The target is an Activator of Hsp90 ATPase homologue 1/2-like C-terminal domain-containing protein.

Target sequence: MADPDEVRQEFDRFSLRSTLFAPASADRAYAVFTGSLADWWVREYTWSGPEALAELGMEPRAGGMLYEIGPYGFRGDWGRVLTWDPPRRLVFTWQLGPDRVPVPDPARASEVEVLFQPEGPELTRVDVEHRYFDRHGEAAEGYRKALTAGWHELLCRYLATVARGTD

Starting binder: MKILKRFLEDAIDVIREMREKGASPEEIFEAVEEVYERYMPNIDPSDEDGKEEYELIKKLFEFLKFSFYNSGRDPLEELEKIEKKVD

Co-folded model of the target and the binder:
């Protein structure tokens, strides 16, 4: 089980960096982050909602989509992989604005960079940086503040999922 | 889900007709938005069945924006799949 104090955060107006130590190799930390989204994501943080959400995932390649599948099998895309460099680096766009409206132009959407640095054979430092919130417009600082709490909750669940996979 | 079905049918028809005429993705999305705006006042969100249909159509339209501009998937094919599942 994850300890909430194990996710440390730093921020300014338009960026947020969360740091944690995953009890896994970099290969496994990367695989759980990218391939097991449905296991650690908070279901309420989806457009489909917790009862209608059928799938949540990330296509494992540059140009691949971050997506959910919801009511009647409708697929909603909400981000795109910009860098796919396992086991060390992942970059993707965050293409939902503060009003939950899609942002079609990725140059006007925020970005998330995830770095995985081995600290030992079963220990990996993970840095999650959500940046360029200013691209979301006038509500950007409030959106970053809301996502500070959101990322903390998400990453605590990620850690718990990684820890369960050690057995 | 009578209004959802009609919305889907009209949106699909608009996309097909405008693509055949060579309309841009932006022009097509604007036409679909006009269909959406025509249907939403016809749903009474004050009862539970109307509220559910209203929220579903609203969510679908919000995701459709992304599909027209940024997805590698065809929005027409996605709408057709949904339509087949709606009574």
């Amino acid at each position: 089980m994850a300890d909430p104090d194990e996710v440390r955060q730093e921020f300014d107006r338009f960026s947020l960096r969360s740091t944690l130590f995953a009890p896994a190799s970099a290969d496994r930390a990367y695989a759980v982050f990218t391939g097991s989204l449905a296991d650690w994501w908070v279901r309420e943080y989806t457009w489909s909602g917790p009862e209608a959400l059928a799938e949540l995932g990330m296509e494992p390649r540059a140009g691949g989509m971050l997506y959910e599948i919801g009511p009647y099998g409708f697929r909603g895309d909400w981000g795109r992989v910009l860098t796919w460099d396992p086991p060390r680096r992942l970059v993707f766009t965050w293409q939902l604005g503060p009003d939950r409206v899609p942002v079609p132009d990725p140059a006007r959407a925020s970005e998330v960079e995830v770095l995985f640095q081995p600290e030992g054979p079963e220990l990996t430092r993970v840095d999650v940086e959500h940046r360029y919130f200013d691209r979301h417009g006038e509500a950007a600082e409030g959106y970053r503040k809301a996502l500070t709490a959101g990322w903390h909750e998400l990453l605590c669940r990620y850690l718990a999922t990684v820890a369960r996979g050690t057995d | 889900m009578k209004i959802l079905k009609r919305f889907l049918e009209d949106a699909i028809d608009v996309i097909r007709e405008m693509r055949e005429k060579g309309a841009s993705p932006e022009e097509i999305f604007e036409a679909v938005e006009e269909v959406y705006e025509r249907y939403m006042p016809n749903i009474d969100p004050s009862d539970e069945d109307g509220k559910e249909e209203y929220e579903l159509i609203k969510k679908l339209f919000e995701f459709l924006k992304f599909s027209f501009y940024n997805s590698g998937r065809d929005p027409l094919e996605e709408l057709e799949k949904i339509e087949k599942k709606v009574d």

All structures and binding effects here are model predictions, and experiments might show something different.

## Mutant E62H

Introducing E62H into the binder raises its predicted affinity. On helix 3, Glu62 only grazes the target's Pro102, whereas histidine rests against both Val101 and Pro102. A largely neutral ring probably suits this nonpolar loop better than a carboxylate. His62 is carried forward.

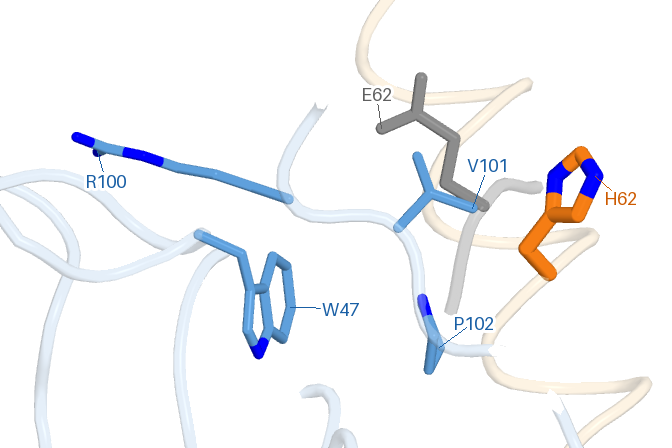
E62H near target Val101 and Pro102, with the old side chain gray, the new one orange and target residues blue. Only one of the repeated predictions is pictured each time, with dashes for its possible hydrogen bonds; the description keeps to bonds found in a majority of the models.

## Mutant L4P, F66Y, K85A

Versus the best design so far, L4P with F66Y and K85A is predicted to bind about equally well. Tyr66 keeps the phenylalanine's contacts and adds hydrogen bonds to target Gln95 and the Gly79 backbone. Ala85 still meets target Tyr72, but Pro4 loses a faint contact there, and binder His62 leaves target Pro102. Gains and losses may cancel, and none of the mutations is kept.

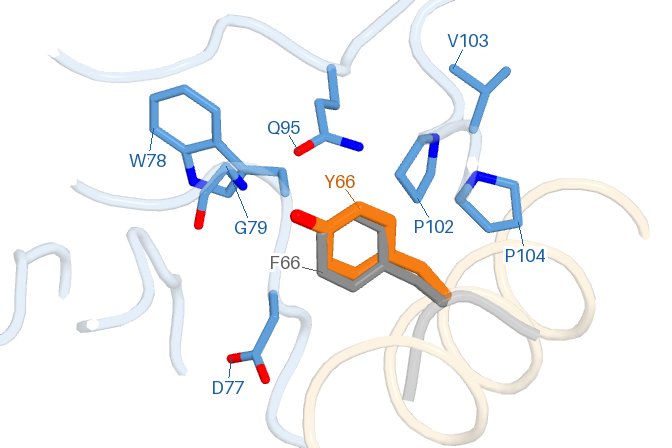
F66Y with target Trp78, Gly79, Gln95 and Pro102.

## Mutant P45T, S71G, R73Y

With P45T, S71G and R73Y together, predicted binding improves. Binder Arg73 forms a salt bridge with target Asp77 but sits beside the like-charged Arg75. Tyrosine lies against both and hydrogen-bonds to the Arg75 backbone, so relieving repulsion may outweigh losing the salt bridge. Thr45 and Gly71 make no lasting target contact, though they could alter the binder's loops. All three are kept.

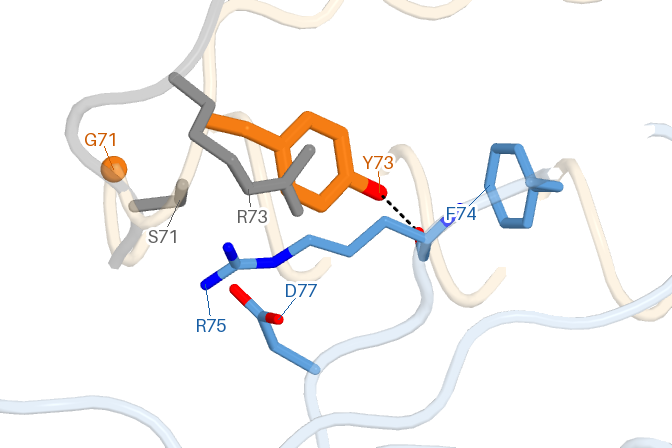
R73Y and S71G near target Phe74, Arg75 and Asp77.

## Mutant K58R, F63M, V86D

Introducing K58R, F63M and V86D sharply lowers predicted affinity. Met63 retains target Trp47, Phe74 and Gly76 but loses the phenylalanine's reach to Asp77 and Pro102. On helix 4, Asp86 gives up valine's contact with target Tyr72, while position 58 stays off the interface. Lost nonpolar packing is the likely cost, and the mutant is dropped.

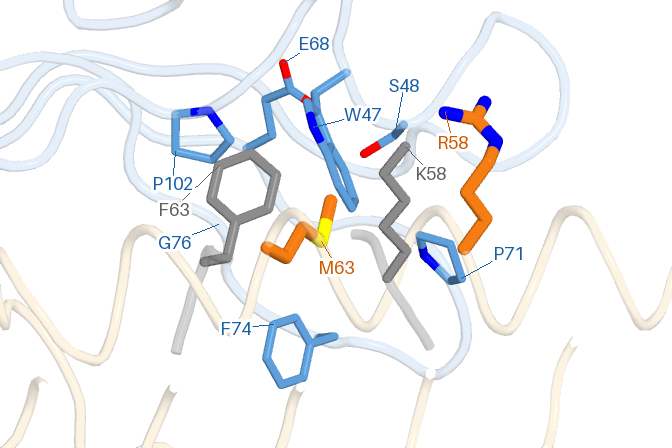
F63M and K58R with target Trp47, Phe74, Gly76 and Pro102.

## Mutant L56S, I82A, V86L

Against the best design so far, L56S with I82A and V86L is predicted to bind far worse. Binder Leu56 covers target Pro71 and Tyr72, and Ile82 covers Tyr72 and Phe74; their small replacements only skim this patch. Leu86 still reaches Tyr72, but stripping two hydrophobic side chains at once probably leaves the rings poorly covered. None is kept.

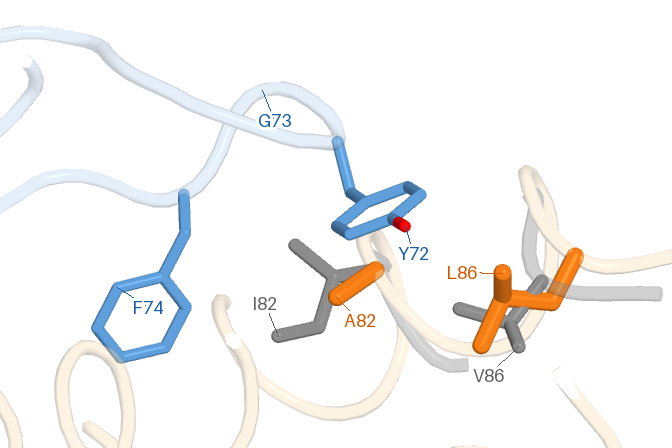
I82A and V86L beside target Tyr72, Gly73 and Phe74.

## Mutant P25K, E78N, I82T

For P25K, E78N and I82T, the prediction is that binding improves. Asn78 preserves the glutamate's contact with target Phe74 and its hydrogen bond to the Arg75 backbone, and now also nestles against Arg75. Thr82 holds Phe74 but releases Tyr72, and Lys25 makes no target contact. Binder Phe63 also gains target Leu96, suggesting a subtly better fit, though no single mutation can be credited. All three go forward.

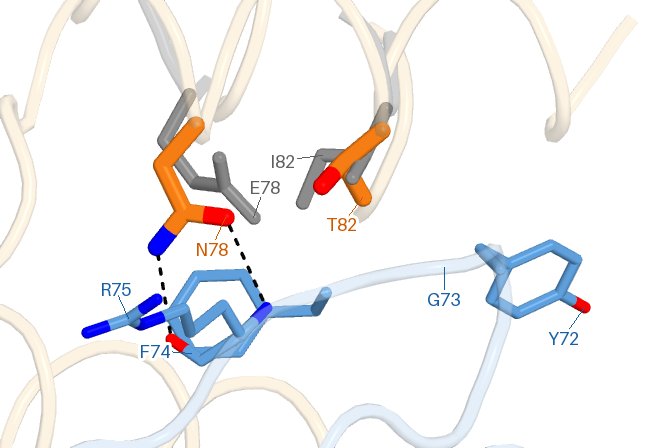
E78N and I82T with target Tyr72, Phe74 and Arg75.

## Mutant K65R

Introducing K65R leaves predicted affinity about the same. Either long, positive side chain leans on target Pro104, so the guanidinium appears to add nothing. The binder retains Lys65.

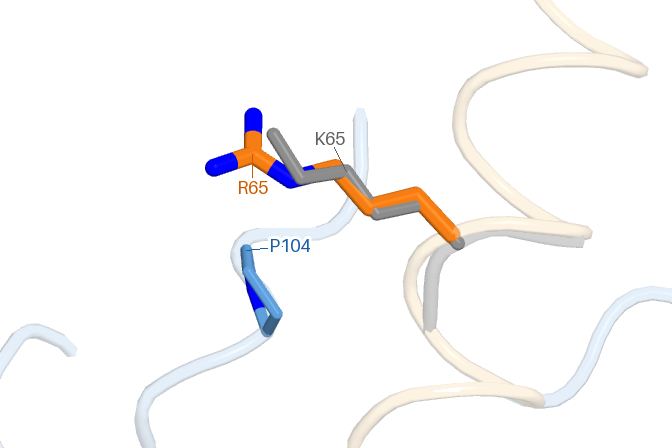
K65R beside target Pro104.

## Mutant H62D, L64T, F66A

Compared with the best design so far, H62D with L64T and F66A is expected to bind far worse. Binder Phe66 spans target Asp77, Trp78, Gly79, Gln95 and Pro102; alanine reaches only Pro102. Thr64 largely lets go of target Phe74, and Asp62 keeps histidine's contacts but returns a negative charge to the nonpolar loop. Each could contribute, and all are discarded.

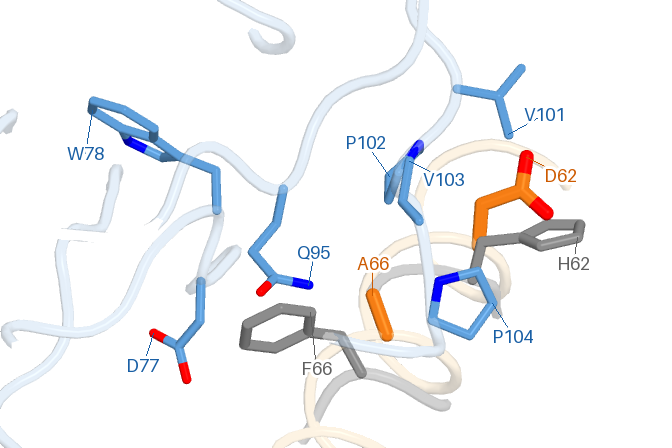
F66A and H62D with target Trp78, Gln95, Val101 and Pro102.

## Mutant F63W, S67N, K85R

With F63W, S67N and K85R, predicted binding worsens. Trp63 extends to target Glu68 and Trp78, Arg85 adds target Gly73, and Asn67 brushes target Arg75 and Asp77. Yet binder His62 loses target Pro102, and binder Phe66 loses Gly79. The bulkier indole may displace its neighbours on helix 3. The mutant is set aside.

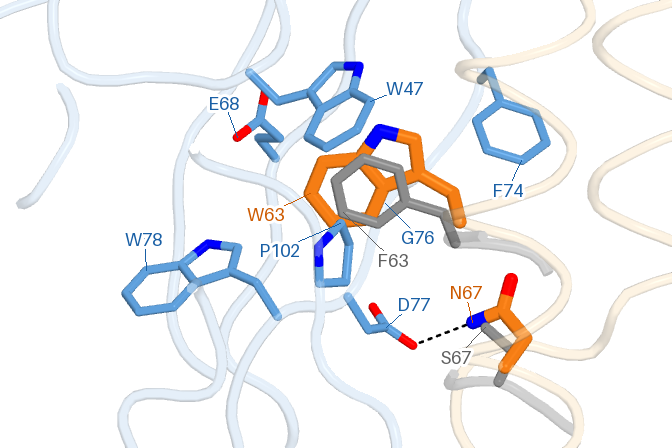
F63W and S67N with target Trp47, Glu68, Phe74 and Trp78.

## Mutant L4A, L64A, N70Y

Introducing L4A, L64A and N70Y greatly lowers predicted affinity. The alanines at 4 and 64 scarcely reach target Tyr72 and Phe74, respectively. Tyr70 keeps the main-chain hydrogen bond to target Arg80 but trades asparagine's bond to the Pro104 backbone for packing against Pro104 and Pro106. That packing apparently cannot offset the losses, and none is kept.

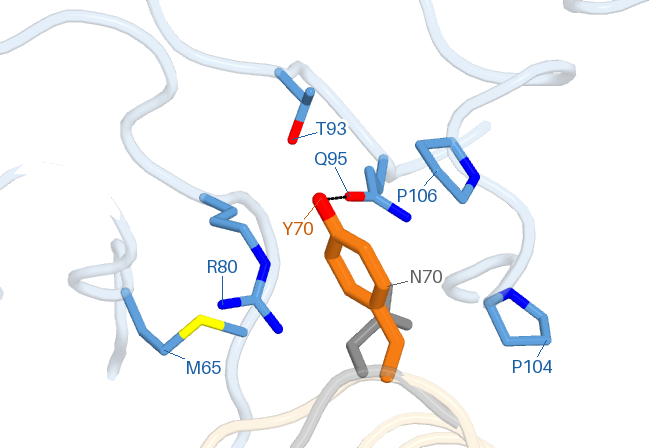
N70Y with target Arg80, Pro104 and Pro106.

## Mutant E9L

Versus the best design so far, E9L is predicted to bind far worse. Neither side chain at this helix 1 position contacts the target, so direct contacts do not explain the result. Binder Leu56 does shift from target Pro71 and Tyr72 to Trp47, hinting at an indirect effect on the fold or pose. Glu9 stays.

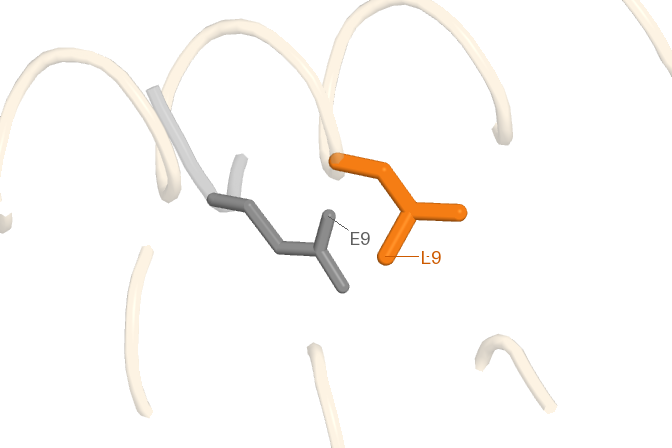
E9L, with no target residue close enough to draw.

## Mutant L64F, F66Y, G71A

For L64F, F66Y and G71A, modelled binding worsens. Phe64 makes weaker contact with target Phe74 than leucine does, and Ala71 only grazes target Met65 and Asp77. Tyr66 again hydrogen-bonds to target Gln95 but leaves Trp78 and Gly79, while binder Tyr69 and Asn70 lose target Pro104. Since F66Y also appears in an earlier neutral mutant, its partners or the changed background may be responsible. None is kept.

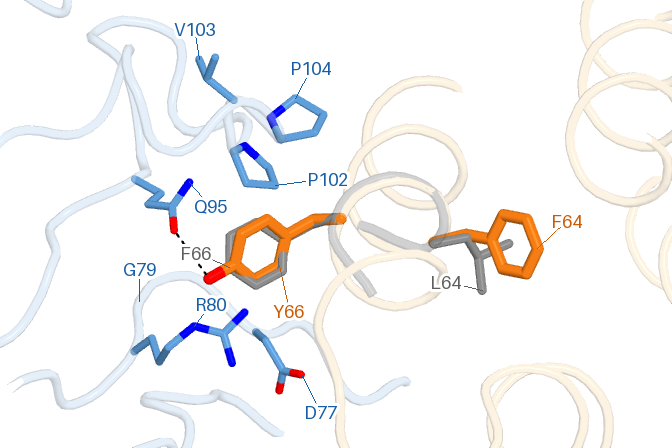
F66Y and L64F with target Asp77, Gln95, Pro102 and Pro104.

## Mutant L60V

Introducing L60V causes a large drop in predicted affinity. Valine touches the same target rings as leucine, Trp47 and Phe74, so the contacts alone give no explanation. Being shorter and β-branched, it may fill the space less snugly and suit helix 3 less well. Leu60 stays.

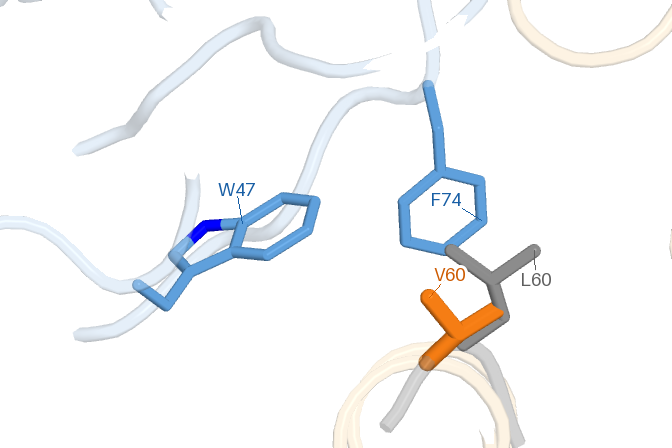
L60V with target Trp47 and Phe74.

## Mutant F66Q

Relative to the best design so far, F66Q is expected to bind worse. Glutamine hydrogen-bonds to the backbones of target Asp77 and Val103 but abandons Trp78, Gly79 and Gln95. Those bonds apparently cannot replace a broad aromatic face, so the binder keeps Phe66.

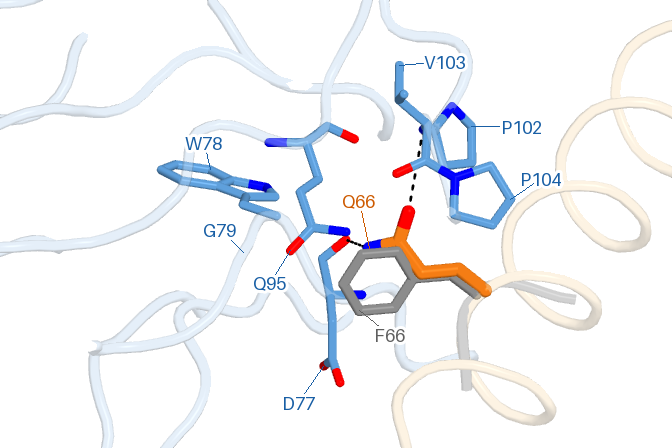
F66Q with target Asp77, Trp78, Gln95 and Val103.

## Mutant F63Y, N78A, K81Q

With F63Y, N78A and K81Q, predicted binding worsens greatly. Tyr63 gains a hydrogen bond to target Glu68 but loses Leu96. Ala78 forfeits both the packing and the backbone hydrogen bond at target Arg75, while position 81 remains marginal. Burying a hydroxyl and losing that anchor are both plausible costs, and the mutant is dropped.

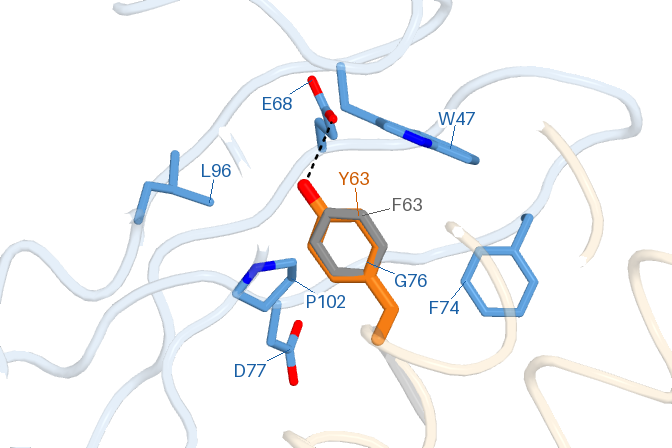
F63Y with target Trp47, Glu68, Phe74 and Leu96.

## What the target wants

The best design overall carries P25K, P45T, E62H, S71G, R73Y, E78N and I82T. It is predicted to bind far better than the starting binder, with a confidently modelled interface.

Final binder: MKILKRFLEDAIDVIREMREKGASKEEIFEAVEEVYERYMPNIDTSDEDGKEEYELIKKLFHFLKFSFYNGGYDPLENLEKTEKKVD

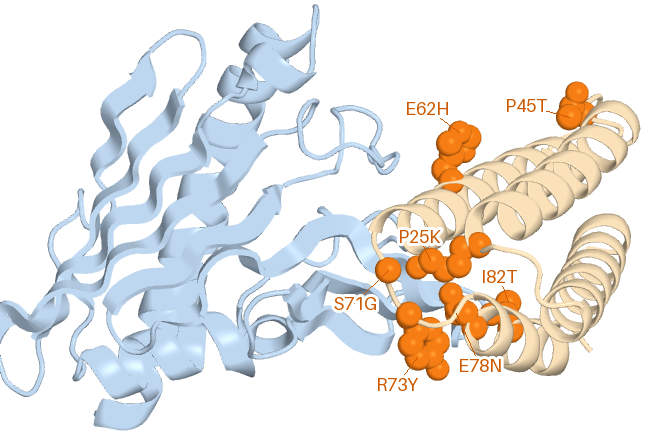
The final complex, with the target pale blue, the binder pale orange and side chains that differ from the start as orange spheres.

The predictions favor a hydrophobic face on helix 3. Binder Leu56, Leu60, Phe63 and Leu64 cover the target patch formed by Trp47, Pro71, Tyr72 and Phe74, helped by Leu4, Thr82 and Val86. Position 66 wants an aromatic ring between target Trp78, Gln95 and Pro102, and position 62 prefers histidine to glutamate against Val101 and Pro102.

At the rim, the favored design has binder Asn70 and Asn78 hydrogen-bonding to the target backbone, and a neutral Tyr73 beside target Arg75. Lysine and arginine serve equally at binder position 65.

The predictions argue against shortening the interface leucines, trading aromatic packing for hydrogen bonds, or replacing binder Glu9 with leucine, although it lies outside the interface. Every mutant that replaces binder Phe63 also fares worse, though always in company with other mutations.